# Side-chain changes in a minibinder against an Ignisphaera SWIM-type domain-containing protein

Target, a SWIM-type domain-containing protein from Ignisphaera: MRFIELIDSDSGMKFYVYRGVDHDYIVSPCRMCTCKDFIVNFIGRKREYPCYHVVGFFIAIKENKIYRLYTTSDRIISVITEISYQGYSQTLRKLFKKSS

Starting binder: SIYEELAIKIIDELRKTIEEENPDKEEAQEMALDALILFVIRAREIANKDEENSDEARKGLKKLVKRVVKLVLKIIKKVLKNQ

Predicted starting complex, target first:
């Protein structure tokens, strides 16, 4: 499962995370991503199309292939923080292990 | 610090935008998510230019990132509750 929608059970707020093998990315579908390709090539070099993750999330939403995961605010804070400062979230992997 | 100034700017801009545009729940979530991604992008850009990669600086950035995430959630929860 690569295209993940994290839903805060308390507030209903949705976060979109691409789960890679070695790297995870925070994505705003159709708009932006924290990945290097988006930053360097779309923003920096003004390529006409965004990264795979932005486009892929749009397609996954359209095709109903988003993996939806309800969790707590604390777990979401941990996932987003880990991706933000180190580009990988072990908390995210633990959420999948428990959901199976 | 430069990171704290960035965080304040982005959070203030998010609050201002929500107040001025009075977005619905979905629009507010998009604005909050965009603000968070923008913070991450800009913080990494600053870190790449600055050769200060000490353990103390890294620990401070982690704590700041966590605080920013919590604040974004707090802002959006208030908006979602009111609608």

All structures and binding effects described here are computed predictions, not measurements.

## Valine 40 to isoleucine

Changing the binder's valine 40 to isoleucine is predicted to be neutral for binding. Either side chain rests on target Thr34 and Ser84 from helix 2, so the added carbon finds no new partner. The starting binder remains the template, the best design so far, on which each mutant is built.

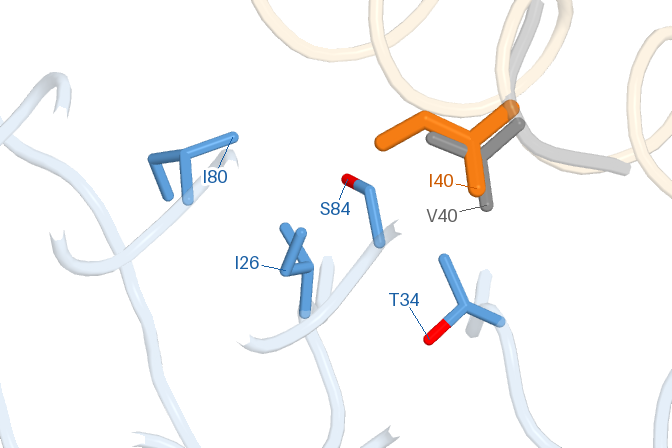
Valine 40 to isoleucine near target Thr34 and Ser84, with the old side chain gray, the new one orange and target residues blue. In every panel, a dashed line is a polar contact in that particular model; the text goes by what most predictions agree on, which may be fewer bonds.

## Valine 69 to threonine

Against the target, the valine 69 to threonine mutant is predicted to perform better than the template. This helix 3 position touches target Ile77 and Ile80 before and after a hydroxyl replaces a methyl. Small shifts occur elsewhere, including binder Ala32 reaching target Met13, but the contacts do not clearly explain the gain. Thr69 is carried forward.

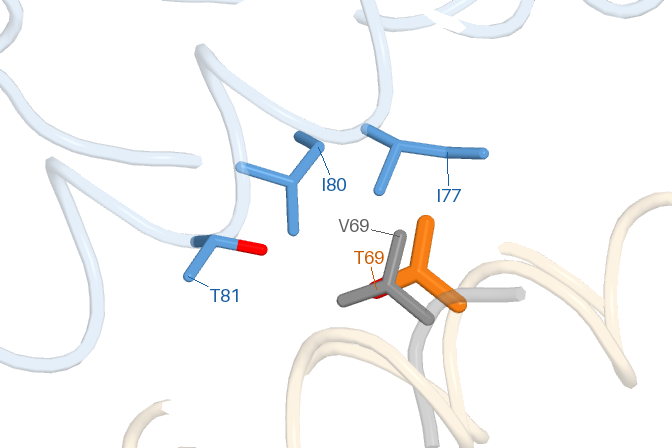
Valine 69 to threonine beside target Ile77, Ile80 and Thr81.

## Leucine 73 to glutamate and leucine 80 to histidine

The mutant with leucine 73 changed to glutamate and leucine 80 to histidine performs far worse than the template in the prediction. On helix 3, Leu73 covers target Met13, Phe15 and Ile77. Glutamate keeps only Phe15 of these and hydrogen-bonds to target Ser73, but brings its negative charge close to target Asp8. His80 trades target Met13 for a backbone hydrogen bond to target Ser11. Repulsion and lost hydrophobic packing probably outweigh the new bonds.

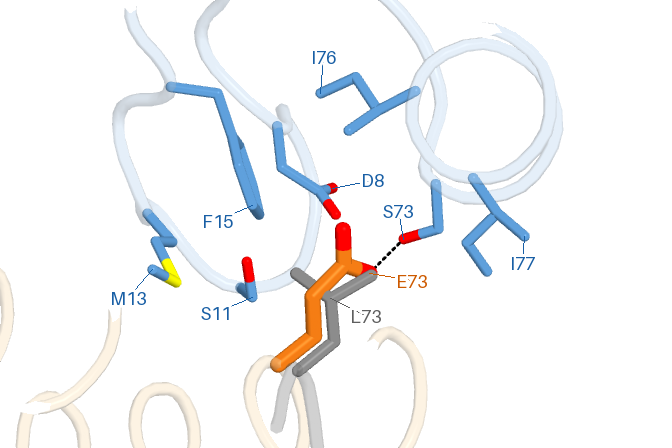
Leucine 73 to glutamate among target Asp8, Met13, Phe15, Ser73 and Ile77.

## Leucine 33 to valine and lysine 77 to arginine

The binder bearing leucine 33 to valine and lysine 77 to arginine is expected to hold the target less well than the template. The shorter Val33 keeps target Phe15 and Ser28 but no longer reaches Tyr16. Arg77 moves its salt bridge from target Asp10 to Asp8, while binder Glu30 loses its bridge to target Arg31. Either change could be responsible.

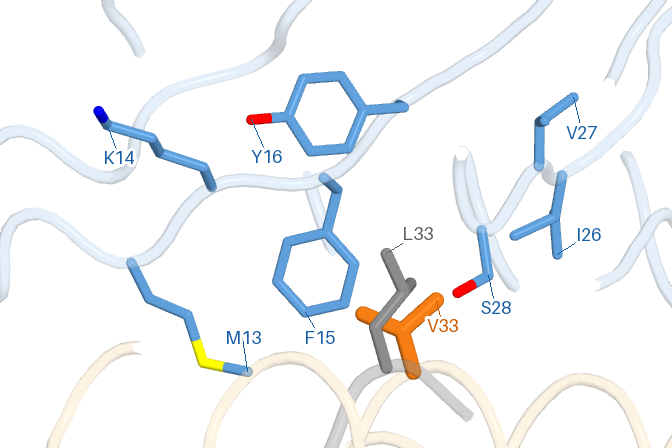
Leucine 33 to valine facing target Phe15, Tyr16 and Ser28.

## Leucine 38 to methionine

The predicted effect of leucine 38 to methionine on binding is neutral. Leucine only grazes target Met32, and the longer methionine settles against it. That extra contact appears to matter little, and the template keeps Leu38.

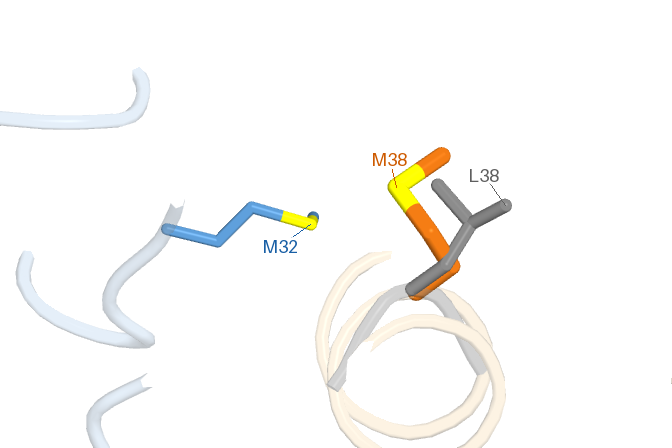
Leucine 38 to methionine next to target Met32.

## Arginine 44 to glutamate and lysine 62 to alanine

Think of arginine 44 to glutamate with lysine 62 to alanine as a predicted upgrade to binding. Arg44 hydrogen-bonds to the backbone of target Thr34, Ile83 and Ser84, whereas glutamate gives up these bonds and lies against target Ile39. Ala62 retains lysine's contact with target Tyr85. Binder Ile41 gains target Met32 and Phe38, and binder Asp55 hydrogen-bonds to Tyr85. Removing two long, positive side chains may let the helices seat better. Neither change can be credited alone, and both enter the template.

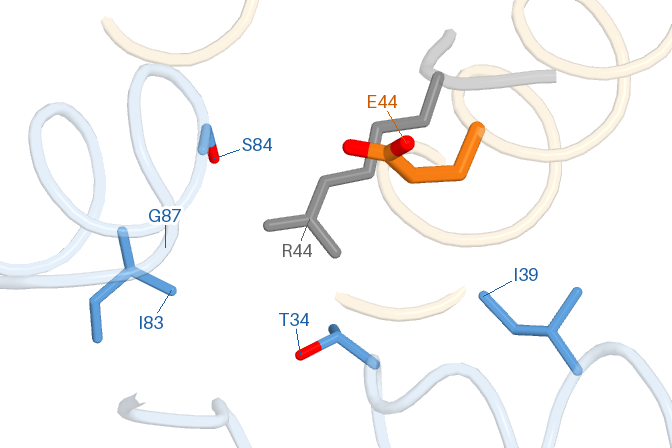
Arginine 44 to glutamate near target Thr34, Ile39, Ile83 and Ser84.

## Glutamate 45 to leucine

For glutamate 45 to leucine, the computed effect on binding is neutral. Both side chains touch target Ile39, and a more hydrophobic partner for it brings no evident benefit. Glu45 stays.

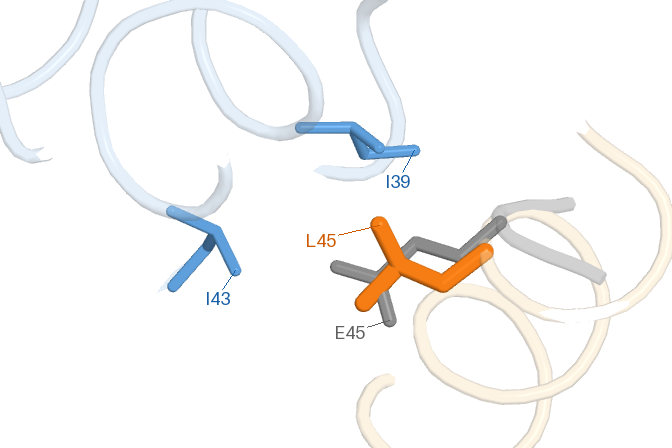
Glutamate 45 to leucine beside target Ile39 and Ile43.

## Leucine 36 to methionine and valine 65 to isoleucine

Against the target, the mutant combining leucine 36 to methionine with valine 65 to isoleucine is predicted to perform worse than the template. Position 36 still meets target Phe15 and Ile80, and position 65 still meets target Ser84. However, binder Thr69 loses target Ile77, which suggests that the altered shapes disturb the fit of helix 3.

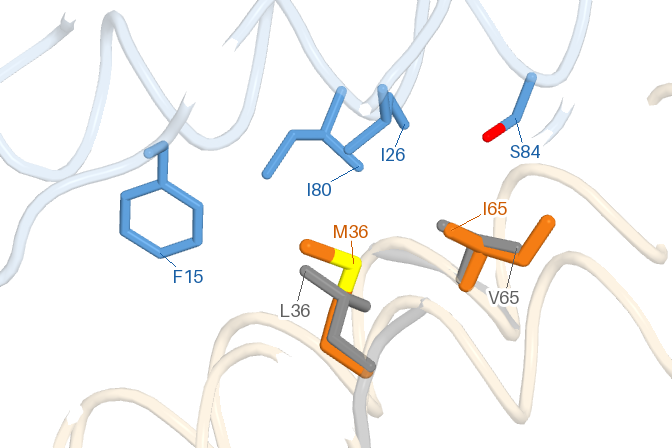
Leucine 36 to methionine and valine 65 to isoleucine against target Phe15, Ile80 and Ser84.

## Arginine 58 to lysine and threonine 69 to glutamate

With arginine 58 changed to lysine and threonine 69 to glutamate, modelled performance falls far below the template's. In the template, Arg58 hydrogen-bonds to the backbone of target Ser84 and rests on Tyr85, while Thr69 touches target Ile77. The mutant has no reliably predicted arrangement on the target, so its contacts are unknown. A longer, charged side chain against hydrophobic Ile77 is one plausible cause.

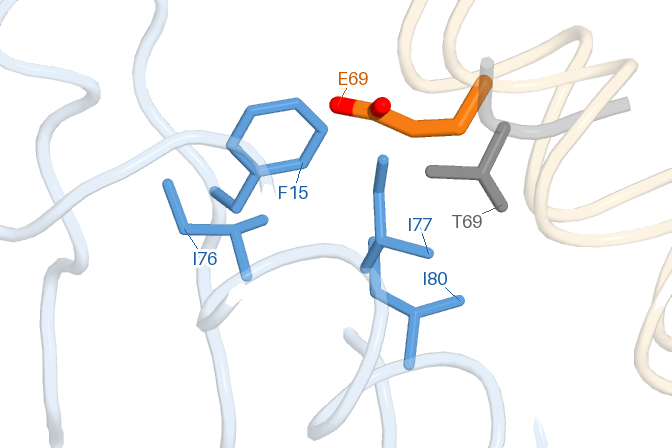
Threonine 69 to glutamate near target Phe15, Ile77 and Ile80.

## Leucine 36 to phenylalanine and leucine 73 to alanine

The binder bearing leucine 36 to phenylalanine and leucine 73 to alanine is predicted to stick far less well than the template. Phe36 keeps target Ile80, and Ala73 keeps target Met13, but both lose target Phe15, and Ala73 also loses Ile77. The larger ring evidently fails to replace the packing that the two leucines supply.

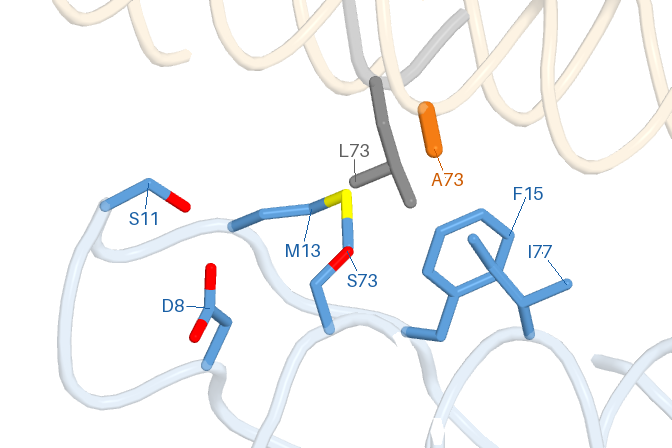
Leucine 73 to alanine facing target Met13, Phe15 and Ile77.

## Aspartate 34 to arginine

The effect of aspartate 34 to arginine on binding is computed to be detrimental. On helix 2, Asp34 forms a salt bridge with target Arg31 and a hydrogen bond with target Ser28. Arginine still touches Arg31 and Met32, but forfeits both polar links and sets two positive charges together, the likely source of the penalty.

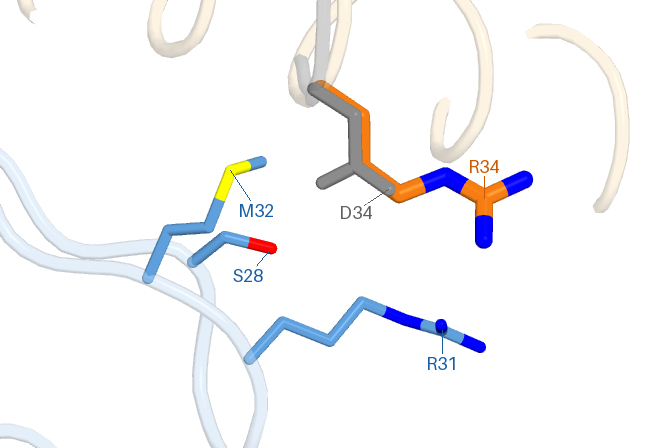
Aspartate 34 to arginine beside target Ser28, Arg31 and Met32.

## Lysine 66 to arginine and valine 72 to isoleucine

Think of lysine 66 to arginine with valine 72 to isoleucine as neutral for predicted binding. These conservative changes preserve the contacts of position 66 with target Ile77 and position 72 with target Met13. The template is unchanged.

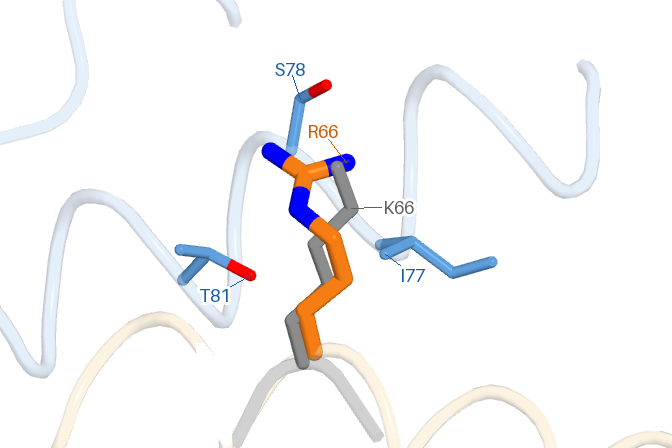
Lysine 66 to arginine near target Ile77 and Thr81.

## Lysine 59 to glutamine and leucine 73 to aspartate

For lysine 59 to glutamine with leucine 73 to aspartate, the predicted effect on binding is strongly unfavorable. Gln59 largely withdraws from target Tyr85. Asp73 abandons target Met13, Phe15 and Ile77 and sits near the like charge of target Asp8. Together with the glutamate and alanine mutants, this points to a need for hydrophobic bulk at position 73, although each carries a second change.

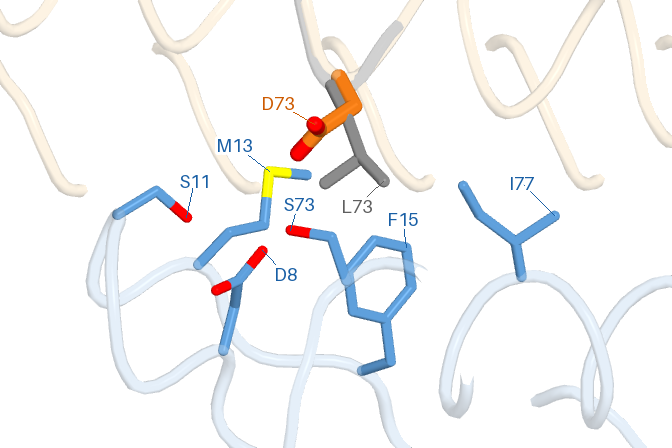
Leucine 73 to aspartate among target Asp8, Met13, Phe15 and Ile77.

## Isoleucine 41 to valine

Against the target, the isoleucine 41 to valine mutant is expected to perform on par with the template. Isoleucine touches target Met32, Phe38, Ile39 and Ile43, and valine only Ile39. The contacts do not explain why this loss is tolerated. Ile41 is retained.

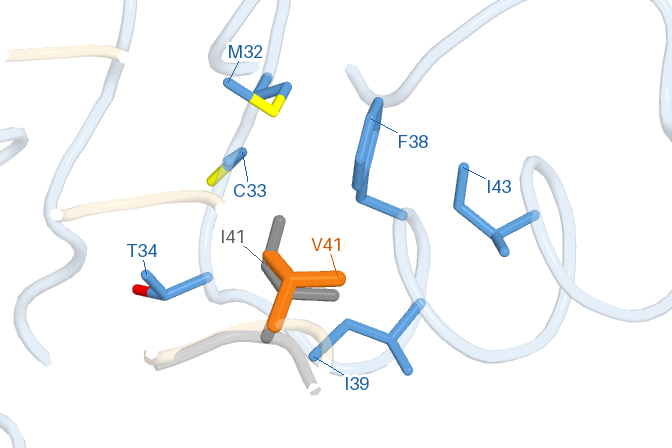
Isoleucine 41 to valine near target Met32, Phe38, Ile39 and Ile43.

## Leucine 33 to phenylalanine and isoleucine 37 to valine

The mutant pairing leucine 33 to phenylalanine with isoleucine 37 to valine outperforms the template in the prediction. Phe33 keeps target Phe15, Tyr16 and Ser28 and extends to Ile26 and Val27. The smaller Val37, one helical turn away, vacates those same two residues while keeping target Ser28 and Met32. The changes appear complementary, with valine making room for the ring, and both are carried forward.

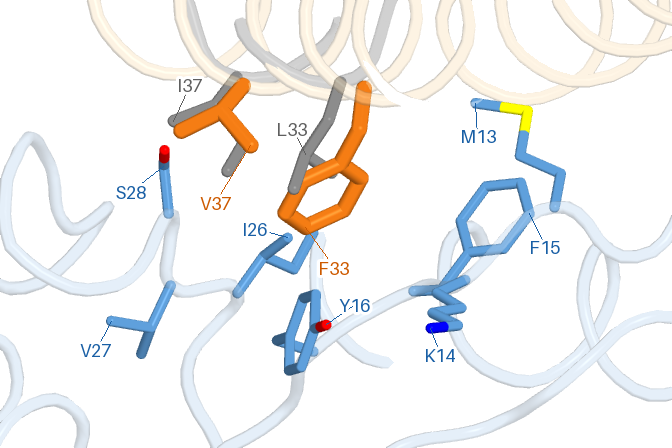
Leucine 33 to phenylalanine and isoleucine 37 to valine over target Phe15, Tyr16, Ile26, Val27 and Ser28.

## Phenylalanine 33 to tryptophan and glutamate 45 to glutamine

The binder bearing phenylalanine 33 to tryptophan and glutamate 45 to glutamine is predicted to bind less well than the template. Trp33 adds target Ile80 and a backbone hydrogen bond to target Val27, while Gln45 only brushes target Ile39 and Ile43. Binder Leu36 loses target Phe15, and binder Ile41 loses Ile39. The bulkier ring may displace its neighbors, though the glutamine could contribute.

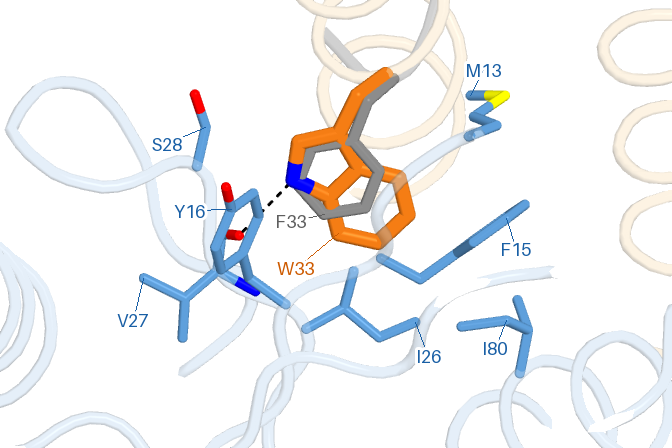
Phenylalanine 33 to tryptophan against target Phe15, Tyr16, Val27 and Ile80.

## Final design and what the predictions favor

The best design carries Phe33, Val37, Glu44, Ala62 and Thr69. It is predicted to bind far better than the starting binder, with a confidently modelled interface.

Final binder: SIYEELAIKIIDELRKTIEEENPDKEEAQEMAFDALVLFVIRAEEIANKDEENSDEARKGLAKLVKRVTKLVLKIIKKVLKNQ

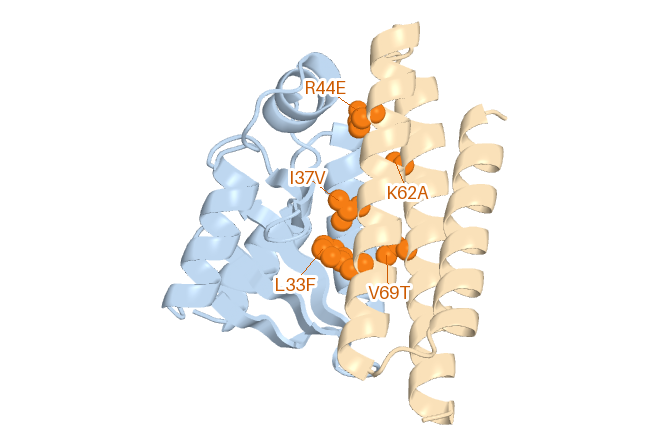
The final complex, with the target pale blue, the binder pale orange and side chains that differ from the start as orange spheres.

The predictions favor hydrophobic packing from binder helices 2 and 3 over target Met13, Phe15, Ile77 and Ile80, with leucine at binder positions 36 and 73. On the target strands, they favor phenylalanine at binder position 33 paired with valine at 37. Binder position 34 suits an acid facing target Arg31, and position 69 suits a small, uncharged threonine. Glu44 and Ala62 are favored together, while positions 38, 40, 41 and 45 tolerate the hydrophobic replacements tried.

The clearest thing to avoid is positive charge at binder position 34. Paired changes also argue against acids or alanine at 73, glutamate at 69, and valine or tryptophan at 33. For this target, matching size and charge appears to matter more than adding contacts.